# Nanobody mutations at the interface with a Streptomyces DUF3040 protein

The target is the DUF3040 domain-containing protein from Streptomyces albireticuli.

Target sequence: MPSETPDEAIRRLEAERHMYSETFKNTDAGDPVTRAQLQQEMNSRTNEIQEIRADMAAGGDCLQRIVFLALAAGAGATAWWAPWPSWARLLLAVAAVGLLWIGAS

Starting nanobody, numbered sequentially like the target: QVQLVESGGGLVQAGGSLRLSCVVSGSIDNYRQAGWYRQAPGKQRELVAAIPGIGMTAYVDSVKGRFTISKDNAKKTVYLQMNSLKPEDTADYFCNLNLKDRRYRPVWGQGTQVTVSS

Structure prediction before any mutation:
């Protein structure tokens, strides 16, 4: 039994949407019920594709947030362990806050 | 638990006909779509035909006019009538069923081989 990766699922859904789109083009404008049903099927496929892409992006966003938080922790640790003057500690603290902001957003 | 079992494949000469059946086991009252896909050796699986739960049918251009998809809700069976078969129709044919509560995760059958000789 074949399994699908997210990319394979997107390709399948795009093929289905395309087939319904071609059927829509060939459906007489005098049959608005069938055209509305076809539009619903196309919209459903588009929504499912967006959900798969959002799930993939959410995984990437999580990884990106982890990377930025690690960088901020490293900057903060550098500020605590090094004998920097007070103005340098402020600069490092501002940088760490910026990295946390980017990672948290 | 939904399972699909395809049958009806075999060897047929060009110009011949076959009728594939896909029997759905389990409790299923409102599926969103049933479809037939095929995969030739060394090629990607491709869509052939689909029938949404509302009964409308759709086909890809390469089979339009030759293949007919239908369903019998009482028998929980989806059919693919294949007429005027060509050697390029040779492939493993897979039934799939897209359930309303399993959006992008369809149920697939095991497949049935169709071989069209010239």
């Amino acid at each position: 039994m074949p399994s699908e990766t997210p990319d394979e699922a997107i390709r399948r859904l795009e093929a289905e949407r395309h087939m319904y789109s071609e059927t829509f083009k060939n459906t007489d404008a005098g049959d608005p019920v069938t055209r509305a049903q076809l539009q619903q099927e196309m919209n459903s496929r588009t929504n499912e594709i967006q959900e798969i892409r959002a799930d993939m992006a959410a995984g990437g966003d999580c990884l990106q947030r982890i990377v930025f938080l690690a960088l901020a922790a490293g900057a903060g640790a550098t500020a605590w362990w090094a004998p920097w003057p007070s103005w340098a500690r402020l600069l490092l603290a501002v940088a760490a806050v910026g990295l946390l902001w980017i990672g948290a957003s | 638990q939904v399972q699909l079992v395809e049958s009806g494949g075999g060897l047929v000469q060009a110009g011949g006909s076959l009728r594939l059946s896909c029997v759905v086991s389990g409790s299923i009252d409102n599926y969103r779509q049933a479809g037939w896909y095929r995969q030739a050796p060394g090629k990607q699986r491709e869509l052939v035909a689909a029938i949404p739960g509302i009964g409308m049918t759709a086909y890809v251009d390469s089979v339009k006019g030759r293949f007919t998809i239908s369903k019998d809700n009482a028998k929980k069976t989806v059919y693919l009538q294949m007429n005027s078969l060509k050697p390029e129709d040779t492939a493993d044919y897979f039934c799939n069923l897209n359930l309303k509560d399993r959006r992008y995760r369809p149920v697939w059958g095991q497949g049935t081989q169709v071989t069209v000789s010239s």

All structures and binding changes here are computed by a model, not measured.

## CDR1 and the target's charged surface

The starting design is the first reference. One mutant puts lysine in place of Arg32, which forms a salt bridge with target Glu48 and lies near the like charge of target Arg45. Predicted binding is about the same, so the reference stays. Lysine keeps the bridge and avoids the close approach to Arg45, suggesting that either positive side chain serves.

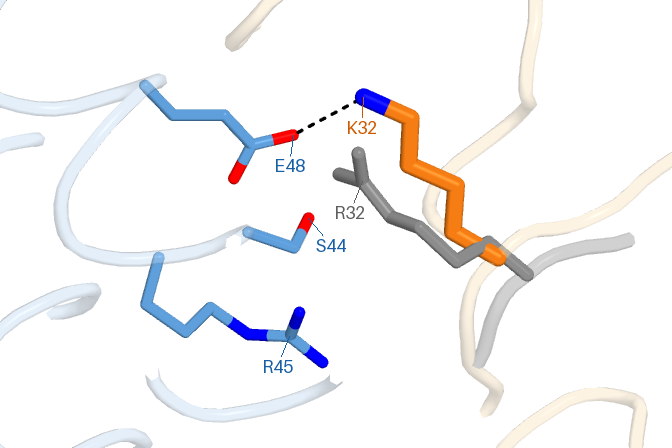
Lysine (orange) in place of Arg32 (gray), with target Ser44, Arg45 and Glu48 (blue). Here and below, any dashes link polar atoms that lie close in one sampled model; the text counts only contacts that most of the models share.

Next comes arginine in place of Gln33, which hydrogen-bonds to target Glu16, Tyr20 and Arg45. This mutant is predicted to bind about as well and is set aside. The pose shifts, and the arginine bridges to target Glu48 while lying against Arg45. The new attraction may just offset the repulsion and the lost hydrogen bonds.

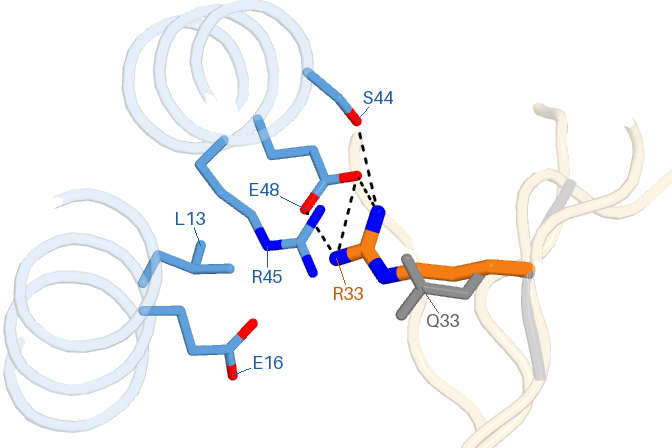
Arginine in place of Gln33, the old binder overlaid on the new pose, with target Glu16, Arg45 and Glu48.

## The loops facing target Arg12 and Tyr20

In CDR2, a mutant has isoleucine in place of Ala50, asparagine in place of Thr57 and tryptophan in place of Tyr59; in CDR3, it has aspartate in place of Pro106. Ala50 and Tyr59 graze target Met19, Ala50 also brushes Tyr20, Thr57 has no lasting contact, and Pro106 rests on target Arg12. The mutant is predicted to bind worse. No reliable pose emerges, and no single mutation can be blamed.

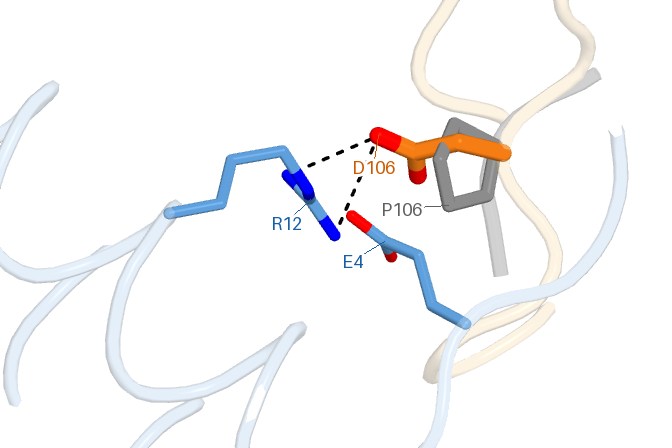
Aspartate in place of Pro106, with target Glu4 and Arg12.

Arginine in place of Gln33 returns, with serine in place of Met56 in CDR2 and, in CDR3, arginine in place of Asn98 and tyrosine in place of Arg103. Besides Gln33's hydrogen bonds, this involves Met56's packing against target Tyr20 and Leu38, Asn98's faint contact with target Arg12, and Arg103's salt bridge to target Glu51. The combination is predicted to bind more weakly, and its pose is uncertain. Added positive charge near the target's arginines is one possible cause.

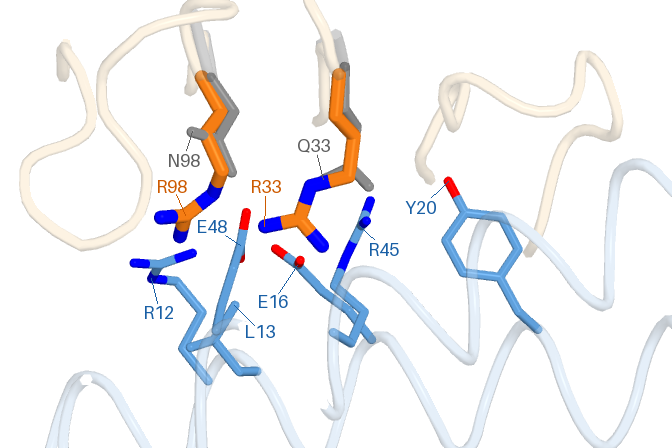
Arginine in place of both Gln33 and Asn98, overlaid on the earlier pose, with target Arg12, Glu16, Arg45 and Glu48.

## CDR2 and CDR3 along the target's helices

Another mutant carries leucine in place of Pro52, a CDR2 residue nestled against target Tyr20 and Glu41. It is predicted to bind more tightly and becomes the reference. Leucine packs against Glu41 but gains no new partner, so the contacts do not explain the improvement. A flexible aliphatic side chain may simply fit this space better.

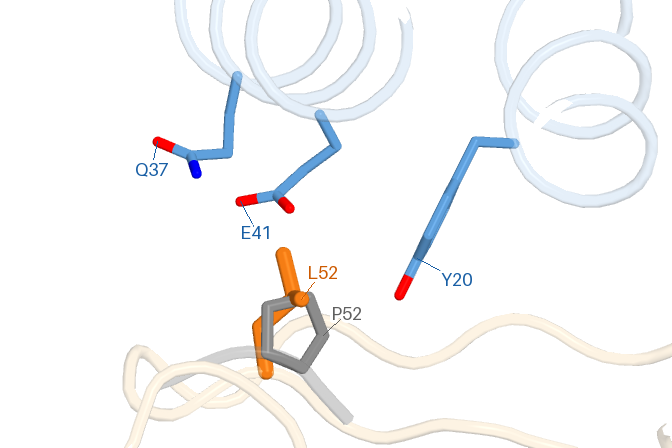
Leucine in place of Pro52, with target Tyr20, Gln37 and Glu41.

In CDR3, asparagine in place of Arg102 changes a residue with no persistent hold on the target. Predicted binding is essentially unchanged, and the mutation is not kept. Asparagine stays clear too. Elsewhere, binder Gln44 gains a hydrogen bond to target Arg11, while binder Tyr104 loses its bond to target Asp55.

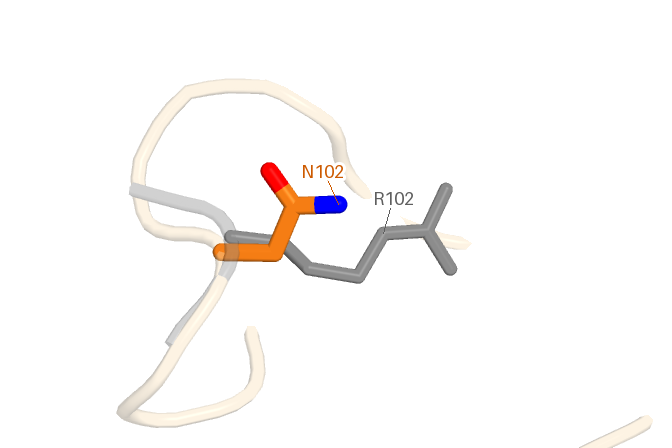
Asparagine in place of Arg102, with no target residue near enough to show.

Alanine in place of Pro106 probes the CDR3 contact with target Arg12. The mutant is predicted to bind worse. Alanine still meets Arg12, and binder Trp108 gains contacts with target Met1 and Glu4, but binder Arg103 loses its bridge to target Glu51. Proline's rigid ring may help hold the loop in shape.

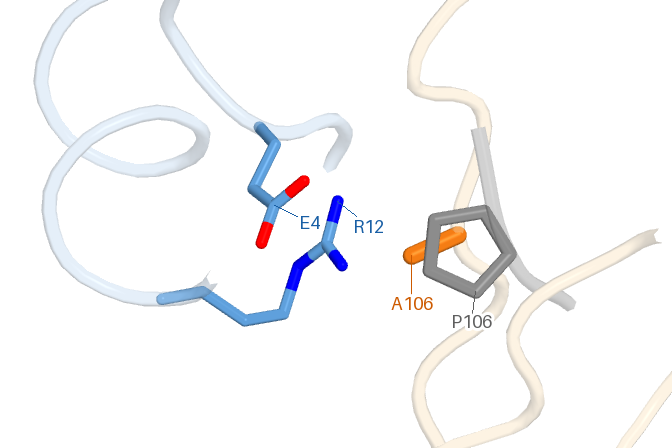
Alanine in place of Pro106, with target Glu4 and Arg12.

Back in CDR2, serine in place of Ile54 replaces a side chain that leans on target Gln37. Predicted binding holds level, and isoleucine stays. Serine hydrogen-bonds to the same glutamine, apparently an even trade for the packing.

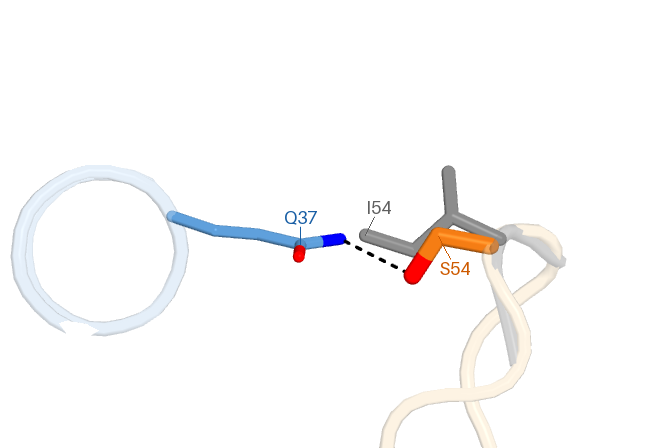
Serine in place of Ile54, with target Gln37.

## CDR3 and the acidic patch, with neighbouring loops

The next mutant combines proline in place of Arg32, serine in place of Ala50, asparagine in place of Tyr59 and leucine in place of Tyr104. In this reference, Arg32 bridges to target Glu41 and Glu48 and hydrogen-bonds to Ser44, while Ala50 and Tyr59 skim target Met19. Tyr104, in CDR3, packs against target Ile52 and hydrogen-bonds to Asp55 and, through a backbone contact, Arg12. The mutant is predicted to bind more weakly. It has no dependable pose; losing the charge at binder position 32 is a plausible but untested cause.

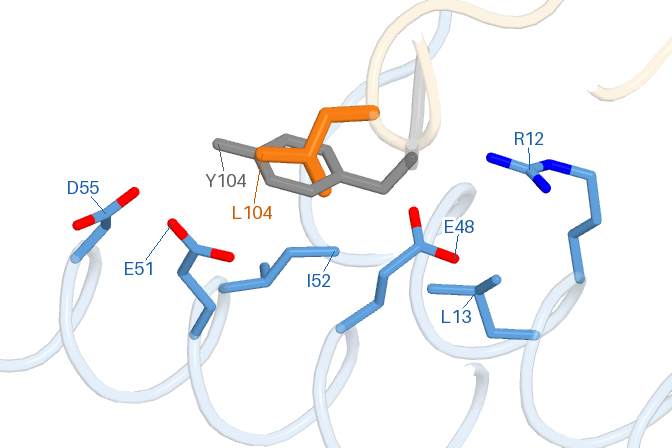
Leucine in place of Tyr104, with target Arg12, Ile52 and Asp55.

Phenylalanine in place of Tyr59 is then joined by methionine in place of Asn96, glutamine in place of Arg103 and arginine in place of Pro106. Tyr59 and Asn96 only brush target Met19 and Arg12, respectively; Arg103 engages target Glu48 and Glu51, and Pro106 lies on Arg12. This set is predicted to bind far worse. The model finds no convincing pose. Putting a positive charge beside target Arg12 while removing the proline may contribute.

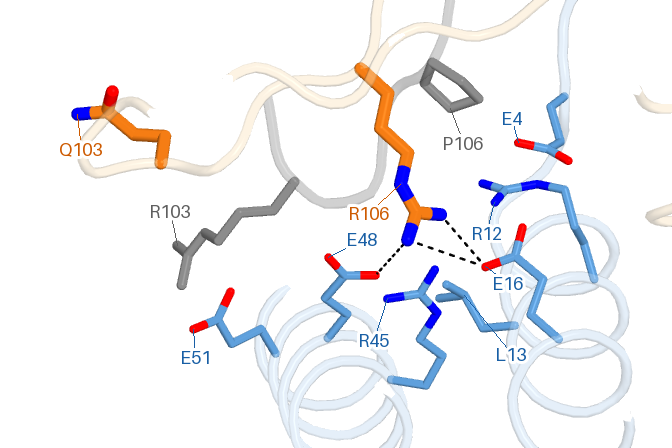
Arginine in place of Pro106 and glutamine in place of Arg103, with target Arg12, Glu48 and Glu51.

A further mutant has serine in place of Ile54, asparagine in place of Arg102, proline in place of Arg103 and arginine in place of Tyr104. Ile54 touches target Gln37, Arg102 is free, Arg103 meets target Glu48 and Glu51, and Tyr104 reaches target Arg12, Ile52 and Asp55. It is predicted to bind about as tightly as the reference, which stands. Serine again bonds to Gln37, asparagine stays free, proline grazes Glu48, and the new arginine bridges to Asp55. That bridge may compensate for the contacts lost.

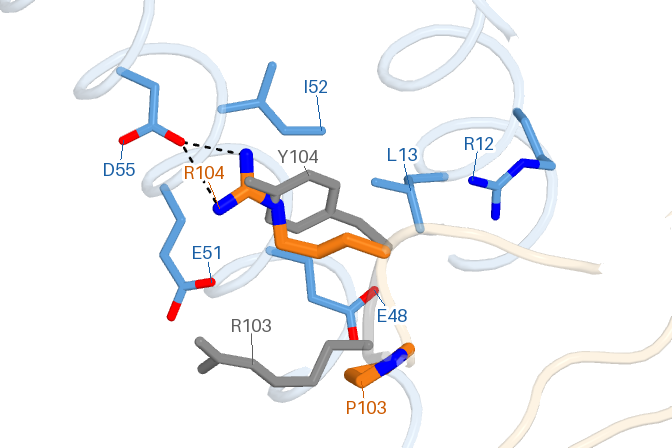
Arginine in place of Tyr104 and proline in place of Arg103, with target Glu48, Glu51 and Asp55.

Valine in place of Arg105 alters another CDR3 residue without a regular target partner. The prediction hardly moves, and the reference is retained. Valine makes no steady contact either, which probably explains the tolerance.

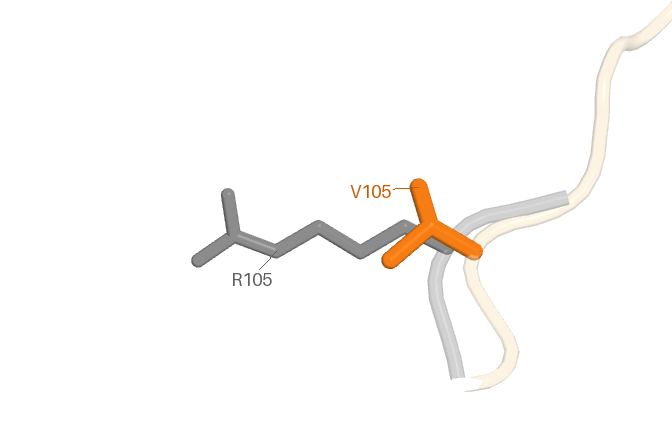
Valine in place of Arg105, with no target residue near enough to show.

Valine in place of Arg105 appears again with leucine in place of Met56, glutamate in place of Asn98 and isoleucine in place of Tyr104. Met56 sits against target Tyr20 and Leu38, Tyr104 contacts target Arg12, Ile52 and Asp55, and Asn98 and Arg105 have no stable partner. The mutant is predicted to bind better, and all four mutations enter the reference.

The glutamate forms salt bridges with target Arg12 and Arg45, despite the nearby negative charge of target Glu16. The new leucine keeps the contact with target Leu38, and binder Leu52 now meets target Tyr20. Isoleucine and valine make no steady contact, and binder Arg103 loses its bridge to target Glu51. Charge pairing at position 98 is a likely contributor, although no mutant isolates it.

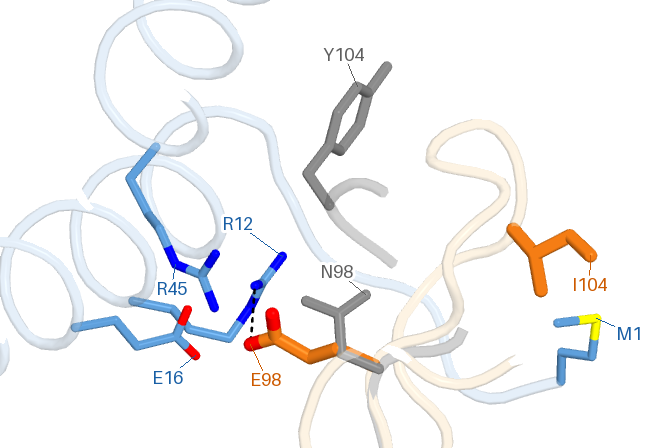
Isoleucine in place of Tyr104 and glutamate in place of Asn98, the old binder overlaid on the new pose, with target Arg12, Glu16 and Arg45.

## CDR2 beside target Met19, Tyr20 and Gln37

Phenylalanine in place of Leu52 puts a ring where leucine packs against target Tyr20 and Glu41. This mutant is predicted to bind much more weakly. Phenylalanine touches the same residues, so the contacts alone give no explanation. The site may have room for leucine but not for a broad, rigid aromatic group.

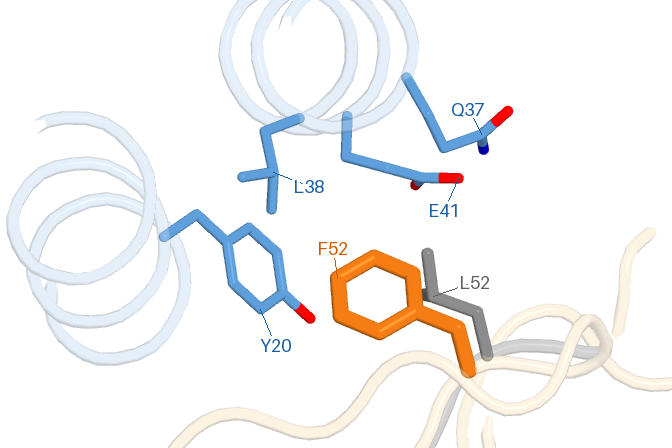
Phenylalanine in place of Leu52, with target Tyr20, Gln37, Leu38 and Glu41.

Asparagine in place of Tyr59 changes a residue that just reaches target Met19 and Thr23. Predicted binding is comparable, and tyrosine stays. Asparagine still brushes Met19, suggesting that this peripheral position contributes little.

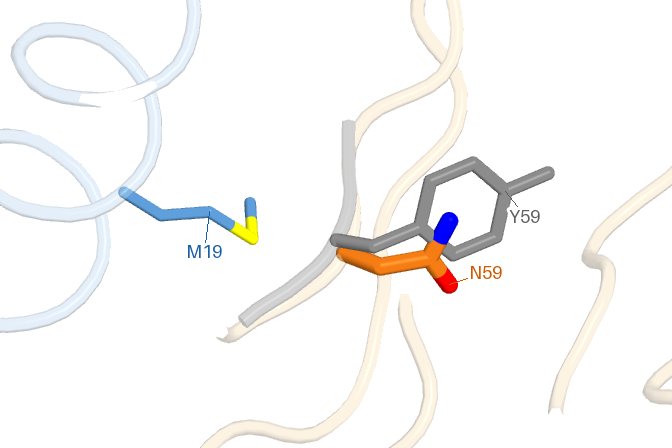
Asparagine in place of Tyr59, with target Met19.

Valine in place of Ile54 shortens the side chain resting on target Gln37. The mutant is predicted to bind no better or worse and is not adopted. Valine keeps the contact, and binder Leu52 now reaches Gln37 too. As with serine, the site seems undemanding.

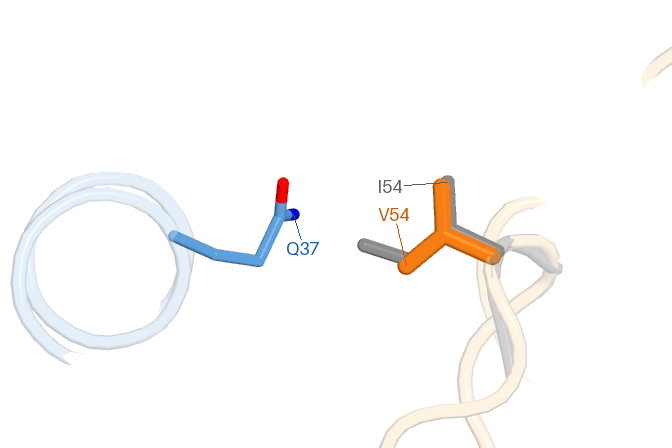
Valine in place of Ile54, with target Gln37.

## CDR3 beside target Glu48

Proline in place of Arg103 is now tried alone, in a reference where that arginine has no steady target contact. It is predicted to bind more tightly and is carried forward. Proline packs against target Glu48, while binder Ile104 gains packing with target Glu48 and Glu51 and a backbone hydrogen bond to Arg12. Binder Arg102 loses its contacts with those glutamates, and binder Arg32 its bond to target Ser44.

Proline may settle the loop against the helix. The earlier combination containing it showed no gain, but it had different neighbours and gave up a salt bridge from this position.

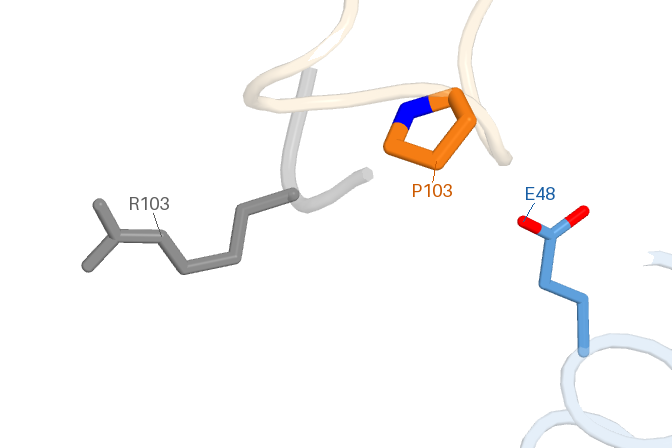
Proline in place of Arg103, the old binder overlaid on the new pose, with target Glu48.

## What the predictions favor on this target

The best design carries Leu52, Leu56, Glu98, Pro103, Ile104 and Val105. It is predicted to bind far better than the starting nanobody, with moderate confidence in the modelled interface.

Best design: QVQLVESGGGLVQAGGSLRLSCVVSGSIDNYRQAGWYRQAPGKQRELVAAILGIGLTAYVDSVKGRFTISKDNAKKTVYLQMNSLKPEDTADYFCNLELKDRPIVPVWGQGTQVTVSS

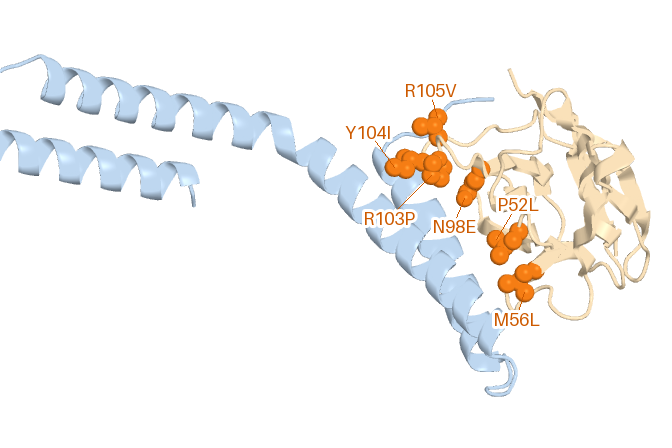
The final complex, with the target pale blue, the binder pale orange and the mutated side chains as orange spheres.

The predictions favor matching the target's mixed charges locally: a positive side chain at binder position 32 for target Glu48 and, on evidence from a combined mutant, glutamate at 98 for target Arg12 and Arg45. Binder Gln33 hydrogen-bonds to target Glu16, Tyr20 and Arg45. Framework residues Tyr37, Leu47 and Trp108, never varied, cover the target's surface from Arg12 to Met19.

In CDR2, the clearest preference is leucine at 52, against target Tyr20 and Glu41, while leucine at 56 fits against target Leu38. In CDR3, the predictions favor proline at 106 and, in the final loop, proline at 103, with Ile104 packing along target Glu48, Glu51 and Ile52. Binder positions 54, 59, 102 and 105 tolerate the mutations tried singly.

The model argues against phenylalanine at binder position 52 and against replacing Pro106. Arginine at 98 or 106, beside target Arg12, also looks risky, though each was tried only alongside other mutations.